Mutating an antibody Fv against a K Homology domain-containing protein

The target was a K Homology domain-containing protein from Aegilops tauschii subsp. strangulata.

Target sequence: VETVQPGTPVRSPANNDAQESHTIGVADEHIGAVVGRAGRNITEIIQQASGTRIKISDRGDFIPGTSDRKVTITGTSEAIQAAEAMIMQRVTASQER

Starting heavy (HC) and light (LC) variable domains, each numbered sequentially: VH: QVQLVQSGAEVKKPGSSVKVSCKASGGTISGSVVSWVRQAPGQGLEWMGWIIPIFGITNYAQKFQGRVIITADESSNTAYMELNSLKSEDTAVYYCAKMEHSDDDDPLESYEIAYGIWGQGTMVTVSS VL: DIVLTQTPLSLPVSLGDQASISCRSSQSLLDSDGNTYLHWYLQKPGQSPKLLIYKASNRYSGVPDRFSGSGSGTDFTLKISRVEAEDLGVYFCSQDVDFSNITFGAGTKLELK

Modelled complex:
């Protein structure tokens, strides 16, 4: 069972090899910008945040109480932080259009 | 040398559902886009939808929205297309097709090709 | 929907002829990434479609060099310099510049006179 951690992450023991999962919410309208054509944007994110896996919930399967799709990132703590930063960069760019 | 092998032909009654499987061999079903395309007898090609299995994301043609469910099971290396509430006009050959990239292991240096790998097709006949 | 109009719908040839097939799009197929997402497929009788040309002009692996694609924006052409018996079948153009709504032309049947 994954824990949704809005704004205050639960800190794991310092072990850079440990696999963790972190779920963030992304508004449904911005998921396309995160994924990109044929998944090119999100594939680039995985390559740059080496060792991560990313899953995105289906349309209609939102974080409770929101219209945000669930984006679950699995990897080392450092890789998760990198992937999340890149995801949020694309969300921010999509919002400013 | 990836191959896509689909499940066998089916005969269905109107109002029922069909689920066609598409198993990859010699490579993974994951790593790019899998589309489903159908072709009614003597007719052209009609795109139904796609899935990006590694991320679990689907997109369906508006015509099929609400009737089609496309899934993938990475552990069995298989994609599926389920079509519900079948009608006689759904009689067609159903194909799965996988998009290729120039280097699936280096996405920053690879480029998109197109649907180069197709299953053999599955005939679905809907009749009373 | 992006409509792809192929002409002709039927193209009778003799072996050894040059053949030319047109695909016109209702909208530009040029993407903001600089690629033109127009593809050509051949479907031989009783077979699955086979990719011939991707992104307007790139020959897919294993496709003979007698096949060439050209065009940009909305007007595209597939040419076969010398038709062989194995080239007979139905040719489809396809676009996925709109990745949320992939479409195909109606097809051009290349057949012997």
């Amino acid at each position: 069972v994954e824990t949704v951690q809005p704004g205050t992450p639960v800190r794991s023991p310092a072990n850079n090899d440990a696999q963790e999962s972190h779920t963030i919410g992304v508004a449904d309208e911005h998921i396309g910008a995160v994924v990109g054509r044929a998944g090119r944007n999100i594939t680039e994110i995985i390559q740059q945040a080496s060792g991560t896996r990313i899953k995105i919930s289906d349309r209609g399967d939102f974080i409770p109480g929101t219209s945000d799709r669930k984006v679950t990132i699995t990897g080392t703590s450092e890789a998760i932080q990198a992937a999340e930063a890149m995801i949020m960069q694309r969300v921010t760019a999509s919002q400013e259009r | 040398q990836v191959q896509l092998v689909q499940s066998g032909a089916e005969v269905k009654k109107p109002g029922s559902s069909v689920k066609v499987s598409c198993k990859a061999s010699g490579g993974t079903i994951s790593g790019s886009v899998v589309s489903w395309v159908r072709q009614a007898p003597g007719q052209g090609l009609e795109w139904m939808g796609w899935i990006i299995p590694i991320f679990g994301i689907t997109n369906y043609a508006q015509k099929f929205q609400g009737r089609v469910i496309i899934t993938a099971d990475e552990s069995s290396n298989t994609a599926y297309m389920e079509l519900n509430s079948l009608k006689s006009e759904d009689t067609a050959v159903y194909y799965c097709a996988k998009m290729e990239h120039s280097d699936d292991d280096d996405p920053l240096e690879s480029y998109e090709i197109a649907y180069g790998i197709w299953g053999q097709g599955t005939m679905v006949t809907v009749s009373s | 929907d992006i409509v792809l109009t192929q002409t002709p719908l039927s193209l009778p040839v003799s072996l050894g002829d040059q053949a030319s097939i047109s695909c016109r799009s209702s909208q530009s197929l040029l993407d903001s990434d600089g690629n033109t997402y127009l593809h050509w497929y051949l479907q031989k009788p009783g077979q699955s479609p086979k990719l011939l040309i991707y992104k307007a002009s790139n020959r897919y692996s294993g496709v003979p060099d007698r096949f060439s694609g050209s065009g940009s924006g909305t007007d595209f052409t597939l040419k076969i310099s010398r038709v062989e018996a194995e080239d007979l079948g139905v040719y489809f153009c396809s676009q996925d510049v709109d990745f949320s709504n992939i479409t195909f032309g109606a097809g051009t049947k290349l057949e012997l006179k």

All structures and binding effects described here were computed, not measured.

The first step, LC F99→L, was predicted to associate with the target about as readily as the starting design, which remained the reference. The CDR-L3 phenylalanine had packed against target R37 and A38; in a shifted pose, leucine lay against G32, G36 and R37. LC D33 lost its salt bridge to target R40, while HC L108 reached target A38 and R40 and HC N59 hydrogen-bonded to target R69. The gains and losses apparently balanced.

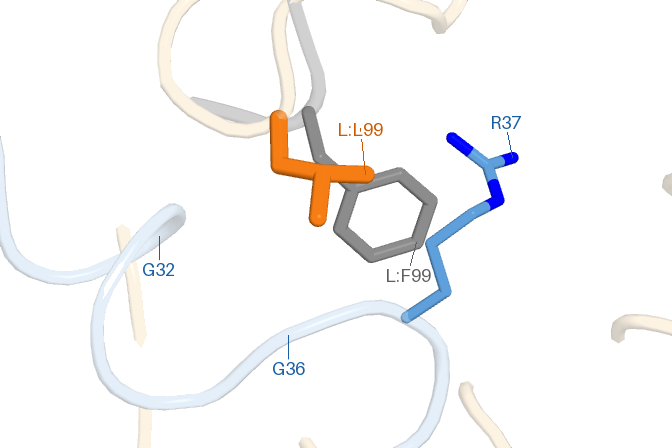
LC F99→L beside target G32, G36 and R37, with the old side chain gray, the new one orange and target residues blue. Dashes in these pictures mark polar contacts in a single prediction; the text follows the consensus of the predictions, so the two can differ.

With LC D33→N + D96→G, predicted engagement waned sharply, and no reliable pose emerged. D33 in CDR-L1 had paired with target R40, while D96 in CDR-L3 had held target R37 through a salt bridge and a backbone hydrogen bond. Removing both negative charges probably left the arginines poorly compensated, though the two effects could not be separated.

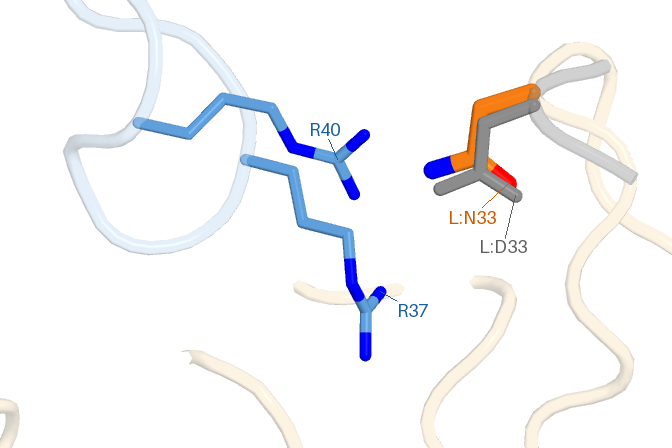
LC D33→N, laid onto the reference pose, near target R37 and R40.

Per the model, HC E112→Y probably impaired recognition. The CDR-H3 glutamate had formed another salt bridge to target R37, whereas tyrosine found no lasting contact. LC F99 also lost target A38. New interactions, from LC D31 to target R37 and from HC N59 and Y60 to target R59, apparently did not make up the loss.

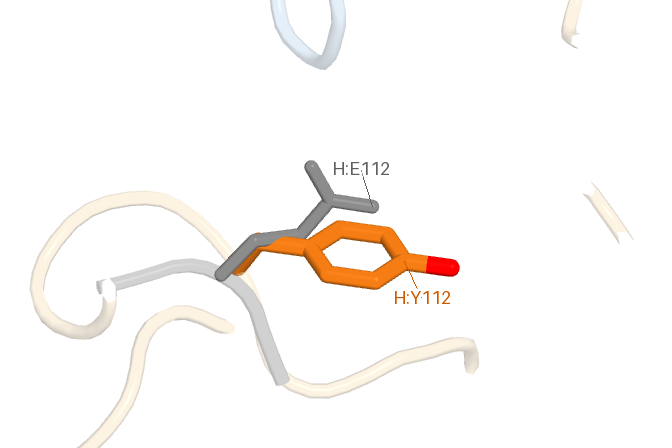
HC E112→Y, with no target residue close enough to be drawn.

LC D96→Y + F99→Q was computed to be severely detrimental, and the complex could not be placed with confidence. The step took away both the charge facing target R37 and the ring covering R37 and A38, so either could have mattered.

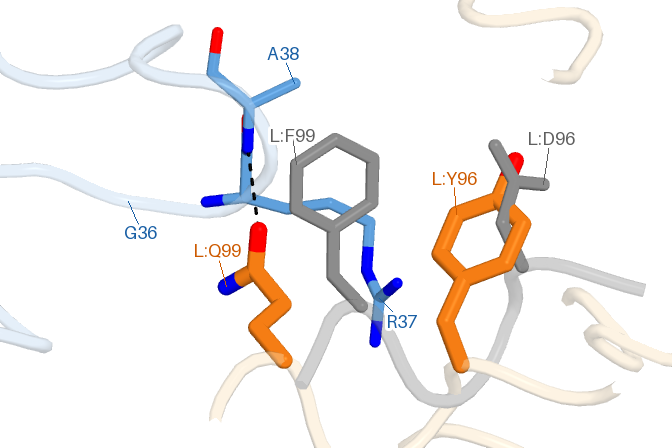
LC D96→Y + F99→Q with target G36, R37 and A38.

Predicted binding under LC D96→R alone was greatly impaired, again without a dependable pose. This isolated position 96. Arginine put a positive charge where a carboxylate had met target R37, plausibly turning attraction into repulsion.

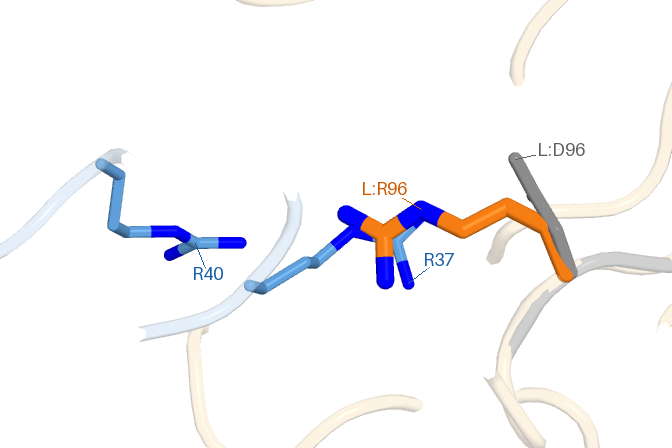
LC D96→R, laid onto the reference pose, near target R37 and R40.

HC G56→D + LC D96→Y made a far looser predicted partner, with no convincing pose. The CDR-H2 glycine had only grazed target I56 and D58. An aspartate there might have repelled target D58, but the simultaneous loss of the salt bridge from LC D96 to target R37 could have been enough.

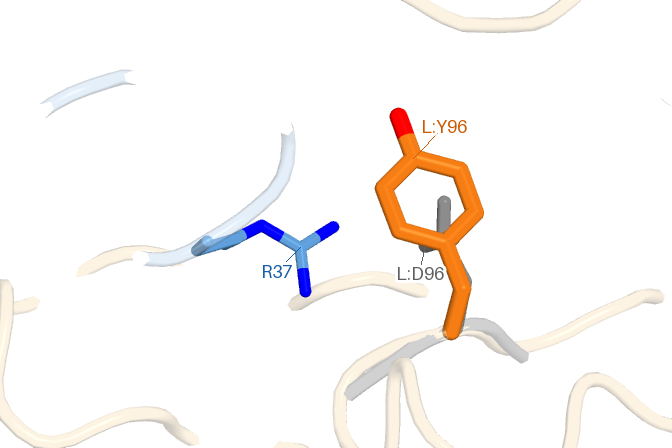
LC D96→Y, laid onto the reference pose, near target R37.

The HC I52→Y variant was expected to associate less readily than the reference. Isoleucine in CDR-H2 had rested on target A38, and tyrosine spread across V35, A38 and G39. The broader contact did not explain the decline, though a large ring may have fitted awkwardly against these small residues.

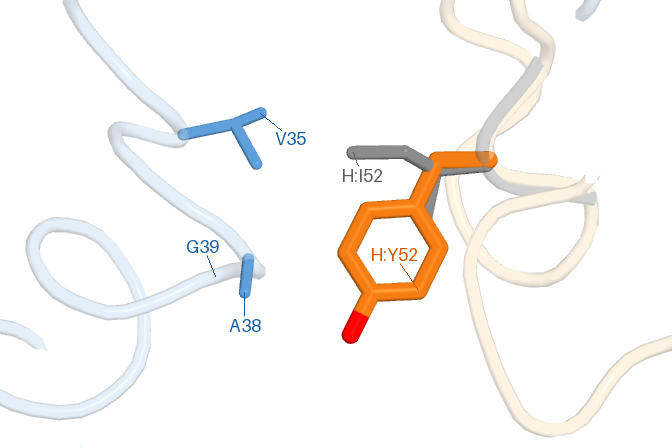
HC I52→Y with target V35, A38 and G39.

Modelled engagement fell steeply with HC L108→A + LC D96→W, leaving no trustworthy pose. L108 in CDR-H3 had merely brushed target Q47, whereas tryptophan removed the charge pairing of LC D96 with target R37. The latter was the likelier cause, although this step did not isolate it.

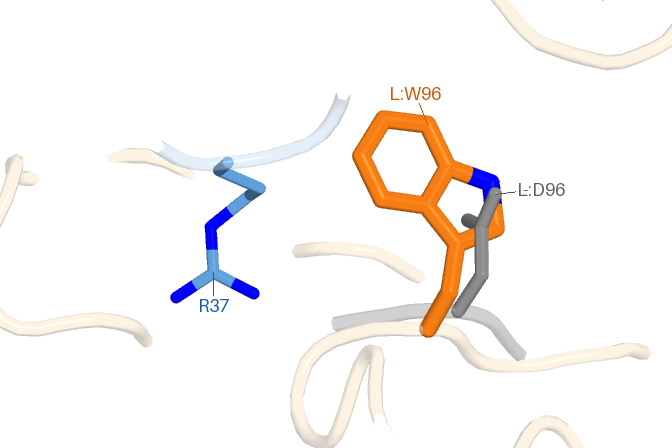
LC D96→W beside target R37.

HC I52→E probably weakened recognition badly, according to the model, which settled on no clear pose. Glutamate replaced the hydrophobic contact on target A38 with a charge that would be costly to bury. Together with the tyrosine result, this suggested that the site suited a compact, nonpolar side chain.

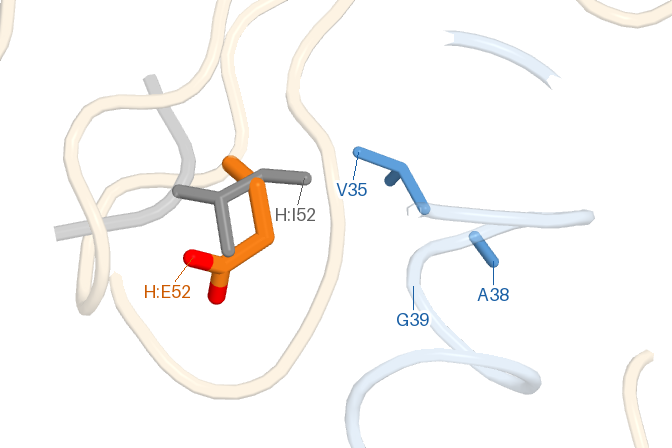
HC I52→E with target V35, A38 and G39.

For predicted binding, HC V33→W + LC V97→L was highly detrimental, and the pose became uncertain. V33 in CDR-H1 had packed on target A38, while V97 in CDR-L3 had only skimmed target R37. Both side chains grew, so crowding of this target loop was plausible, but neither could be singled out.

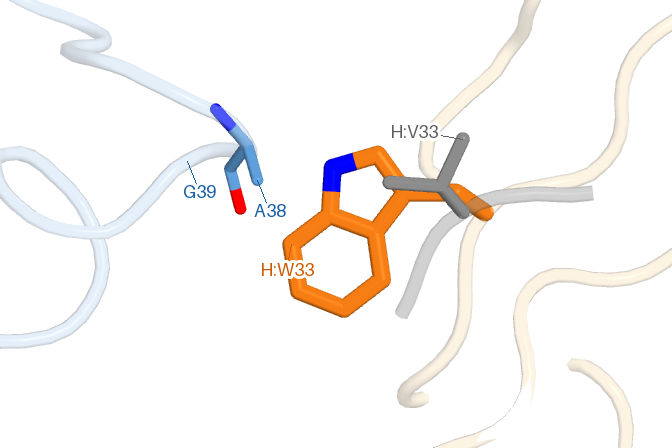
HC V33→W near target A38 and G39.

Computed binding was impaired under HC P107→H + LC Y37→W. Neither proline nor histidine at HC 107, in CDR-H3, kept a stable target contact. The CDR-L1 tyrosine had packed on target R37 and hydrogen-bonded to R37 and R40; tryptophan retained only the packing. Losing those bonds may have hurt, although an effect of the proline on loop shape could not be excluded.

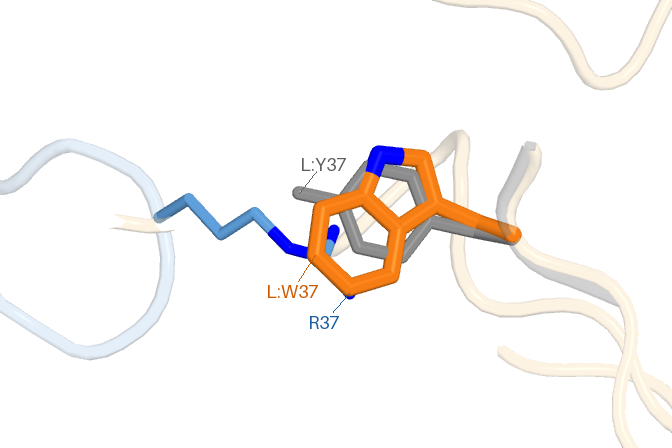
LC Y37→W beside target R37.

HC I57→V gave a much tighter predicted partner and became the reference. Isoleucine in CDR-H2 had packed on target V35 and I56. Valine, shorter by a carbon, kept V35, and HC L108 now packed on target T43. The contacts hardly explained so large a gain, but the smaller side chain may have let the loop seat more comfortably on this hydrophobic patch.

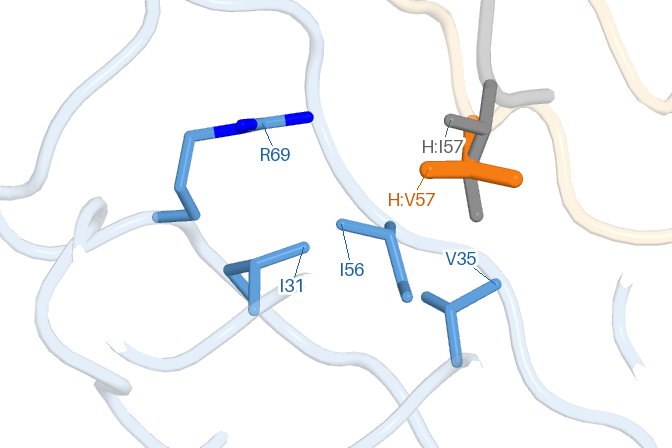
HC I57→V with target I31, V35, I56 and R69.

Adding HC I54→A + LC Y37→N gave a variant predicted to associate more readily still, and both mutations were carried into the new reference. Alanine in CDR-H2 preserved the backbone hydrogen bond to target K55, which needed no large side chain. Asparagine kept a hydrogen bond to target R37 but gave up the tyrosine's packing. HC F55 gained packing on target I54 and HC E112 on target R37, while HC L108 left target T43. Reduced bulk may have allowed a closer fit, though neither mutation could be credited alone.

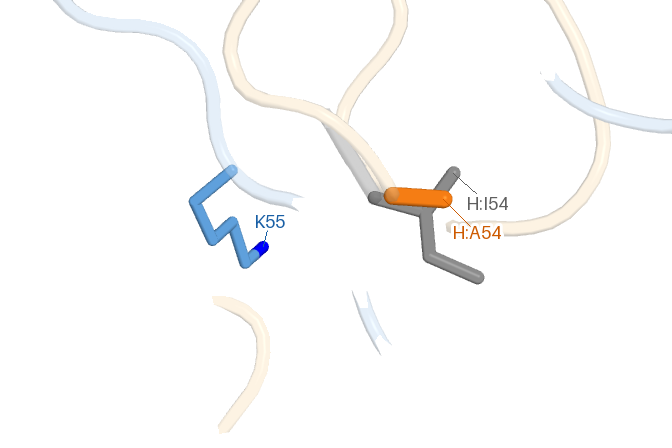
HC I54→A beside target K55.

Predicted engagement persisted essentially unchanged with HC E109→D, and the reference stayed. Neither acid at this CDR-H3 position made a consistent target contact, which fitted the indifference to length. HC F55 picked up target T43 without evident benefit.

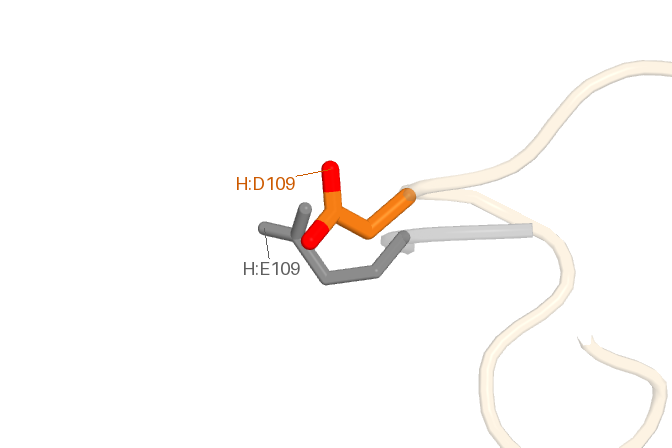
HC E109→D, with no target residue close enough to be drawn.

By the model's estimate, HC E112→D enhanced recognition, and it joined the reference. Aspartate retained the salt bridge and packing with target R37 and added packing on A38. Neighbouring HC Y111 now lay against target A38 and R40 and hydrogen-bonded to T43. Unlike tyrosine at 112, aspartate kept the charge, and its shorter reach probably drew CDR-H3 closer.

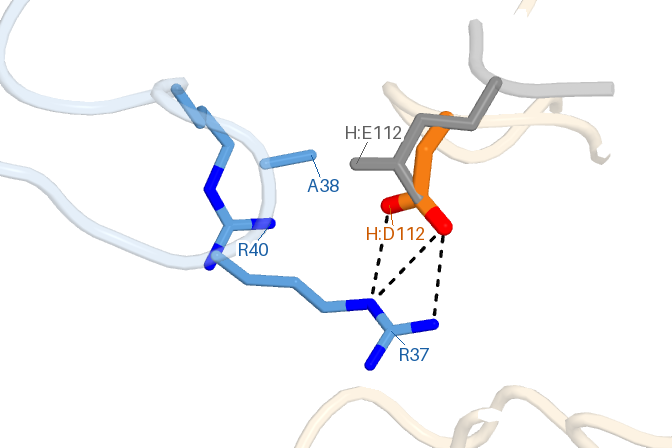
HC E112→D with target R37, A38 and R40.

HC Y111→W was roughly neutral for computed binding and was not kept. Tyrosine's hydrogen bond to target T43 disappeared, while tryptophan packed across target A38, G39, R40 and T43. The wider surface seemed to offset the lost polar contact.

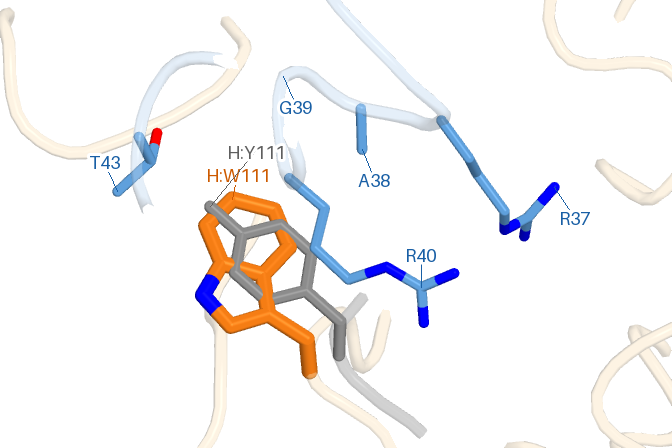
HC Y111→W with target R37, A38, G39, R40 and T43.

Under the reversion HC V57→I, predicted binding was greatly impaired. Valine in the reference had packed on target V35 and I56; isoleucine met I42 and I56 in a shifted pose. HC P53 and A54 lost their backbone hydrogen bonds to target K55, and HC F55 traded target I42 for T43. New contacts from HC W50 to target V35 and HC T58 to target D58 did not compensate. The extra carbon apparently pushed CDR-H2 out of register here, supporting the earlier preference for valine.

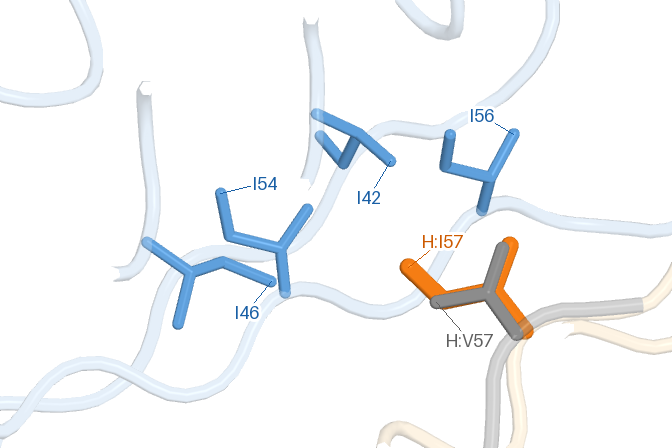
HC V57→I with target I42, I46, I54 and I56.

The best design overall carried HC I54→A + I57→V + E112→D + LC Y37→N. It had a confidently modelled interface and was predicted to bind far better than the start.

Final sequence: VH: QVQLVQSGAEVKKPGSSVKVSCKASGGTISGSVVSWVRQAPGQGLEWMGWIIPAFGVTNYAQKFQGRVIITADESSNTAYMELNSLKSEDTAVYYCAKMEHSDDDDPLESYDIAYGIWGQGTMVTVSS VL: DIVLTQTPLSLPVSLGDQASISCRSSQSLLDSDGNTNLHWYLQKPGQSPKLLIYKASNRYSGVPDRFSGSGSGTDFTLKISRVEAEDLGVYFCSQDVDFSNITFGAGTKLELK

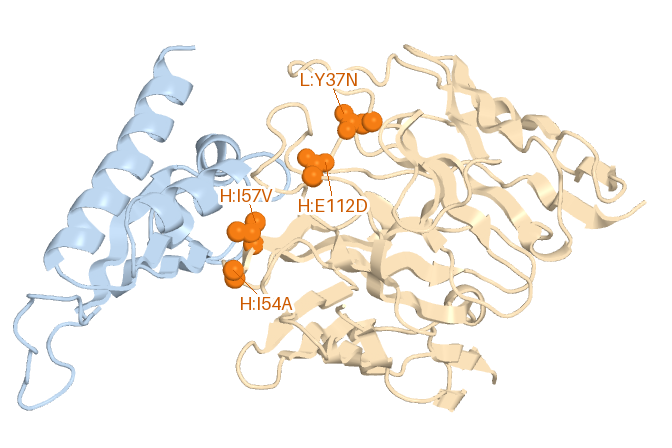
The whole final complex, with the target pale blue, the binder pale orange and side chains that differ from the start shown as orange spheres.

The predictions favored surrounding target R37 with acidic and polar groups: aspartates at LC 96 and HC 112, and a hydrogen-bonding residue at LC 37. LC D33 paired with target R40. Around target A38, they favored keeping compact hydrophobics at HC 33 and 52, with phenylalanine or leucine at LC 99 and tyrosine or tryptophan at HC 111.

The other anchor was CDR-H2. HC F55 packed on target I42, I46 and I54 and made a main-chain hydrogen bond with I56, while HC P53 and A54 formed backbone hydrogen bonds to target K55, which also paired with framework HC E74. Valine was strongly preferred to isoleucine at HC 57, against target V35 and I56. The predictions argued against removing or reversing the charges facing target R37, placing a charge or a large ring at HC 52, and adding bulk at HC 57.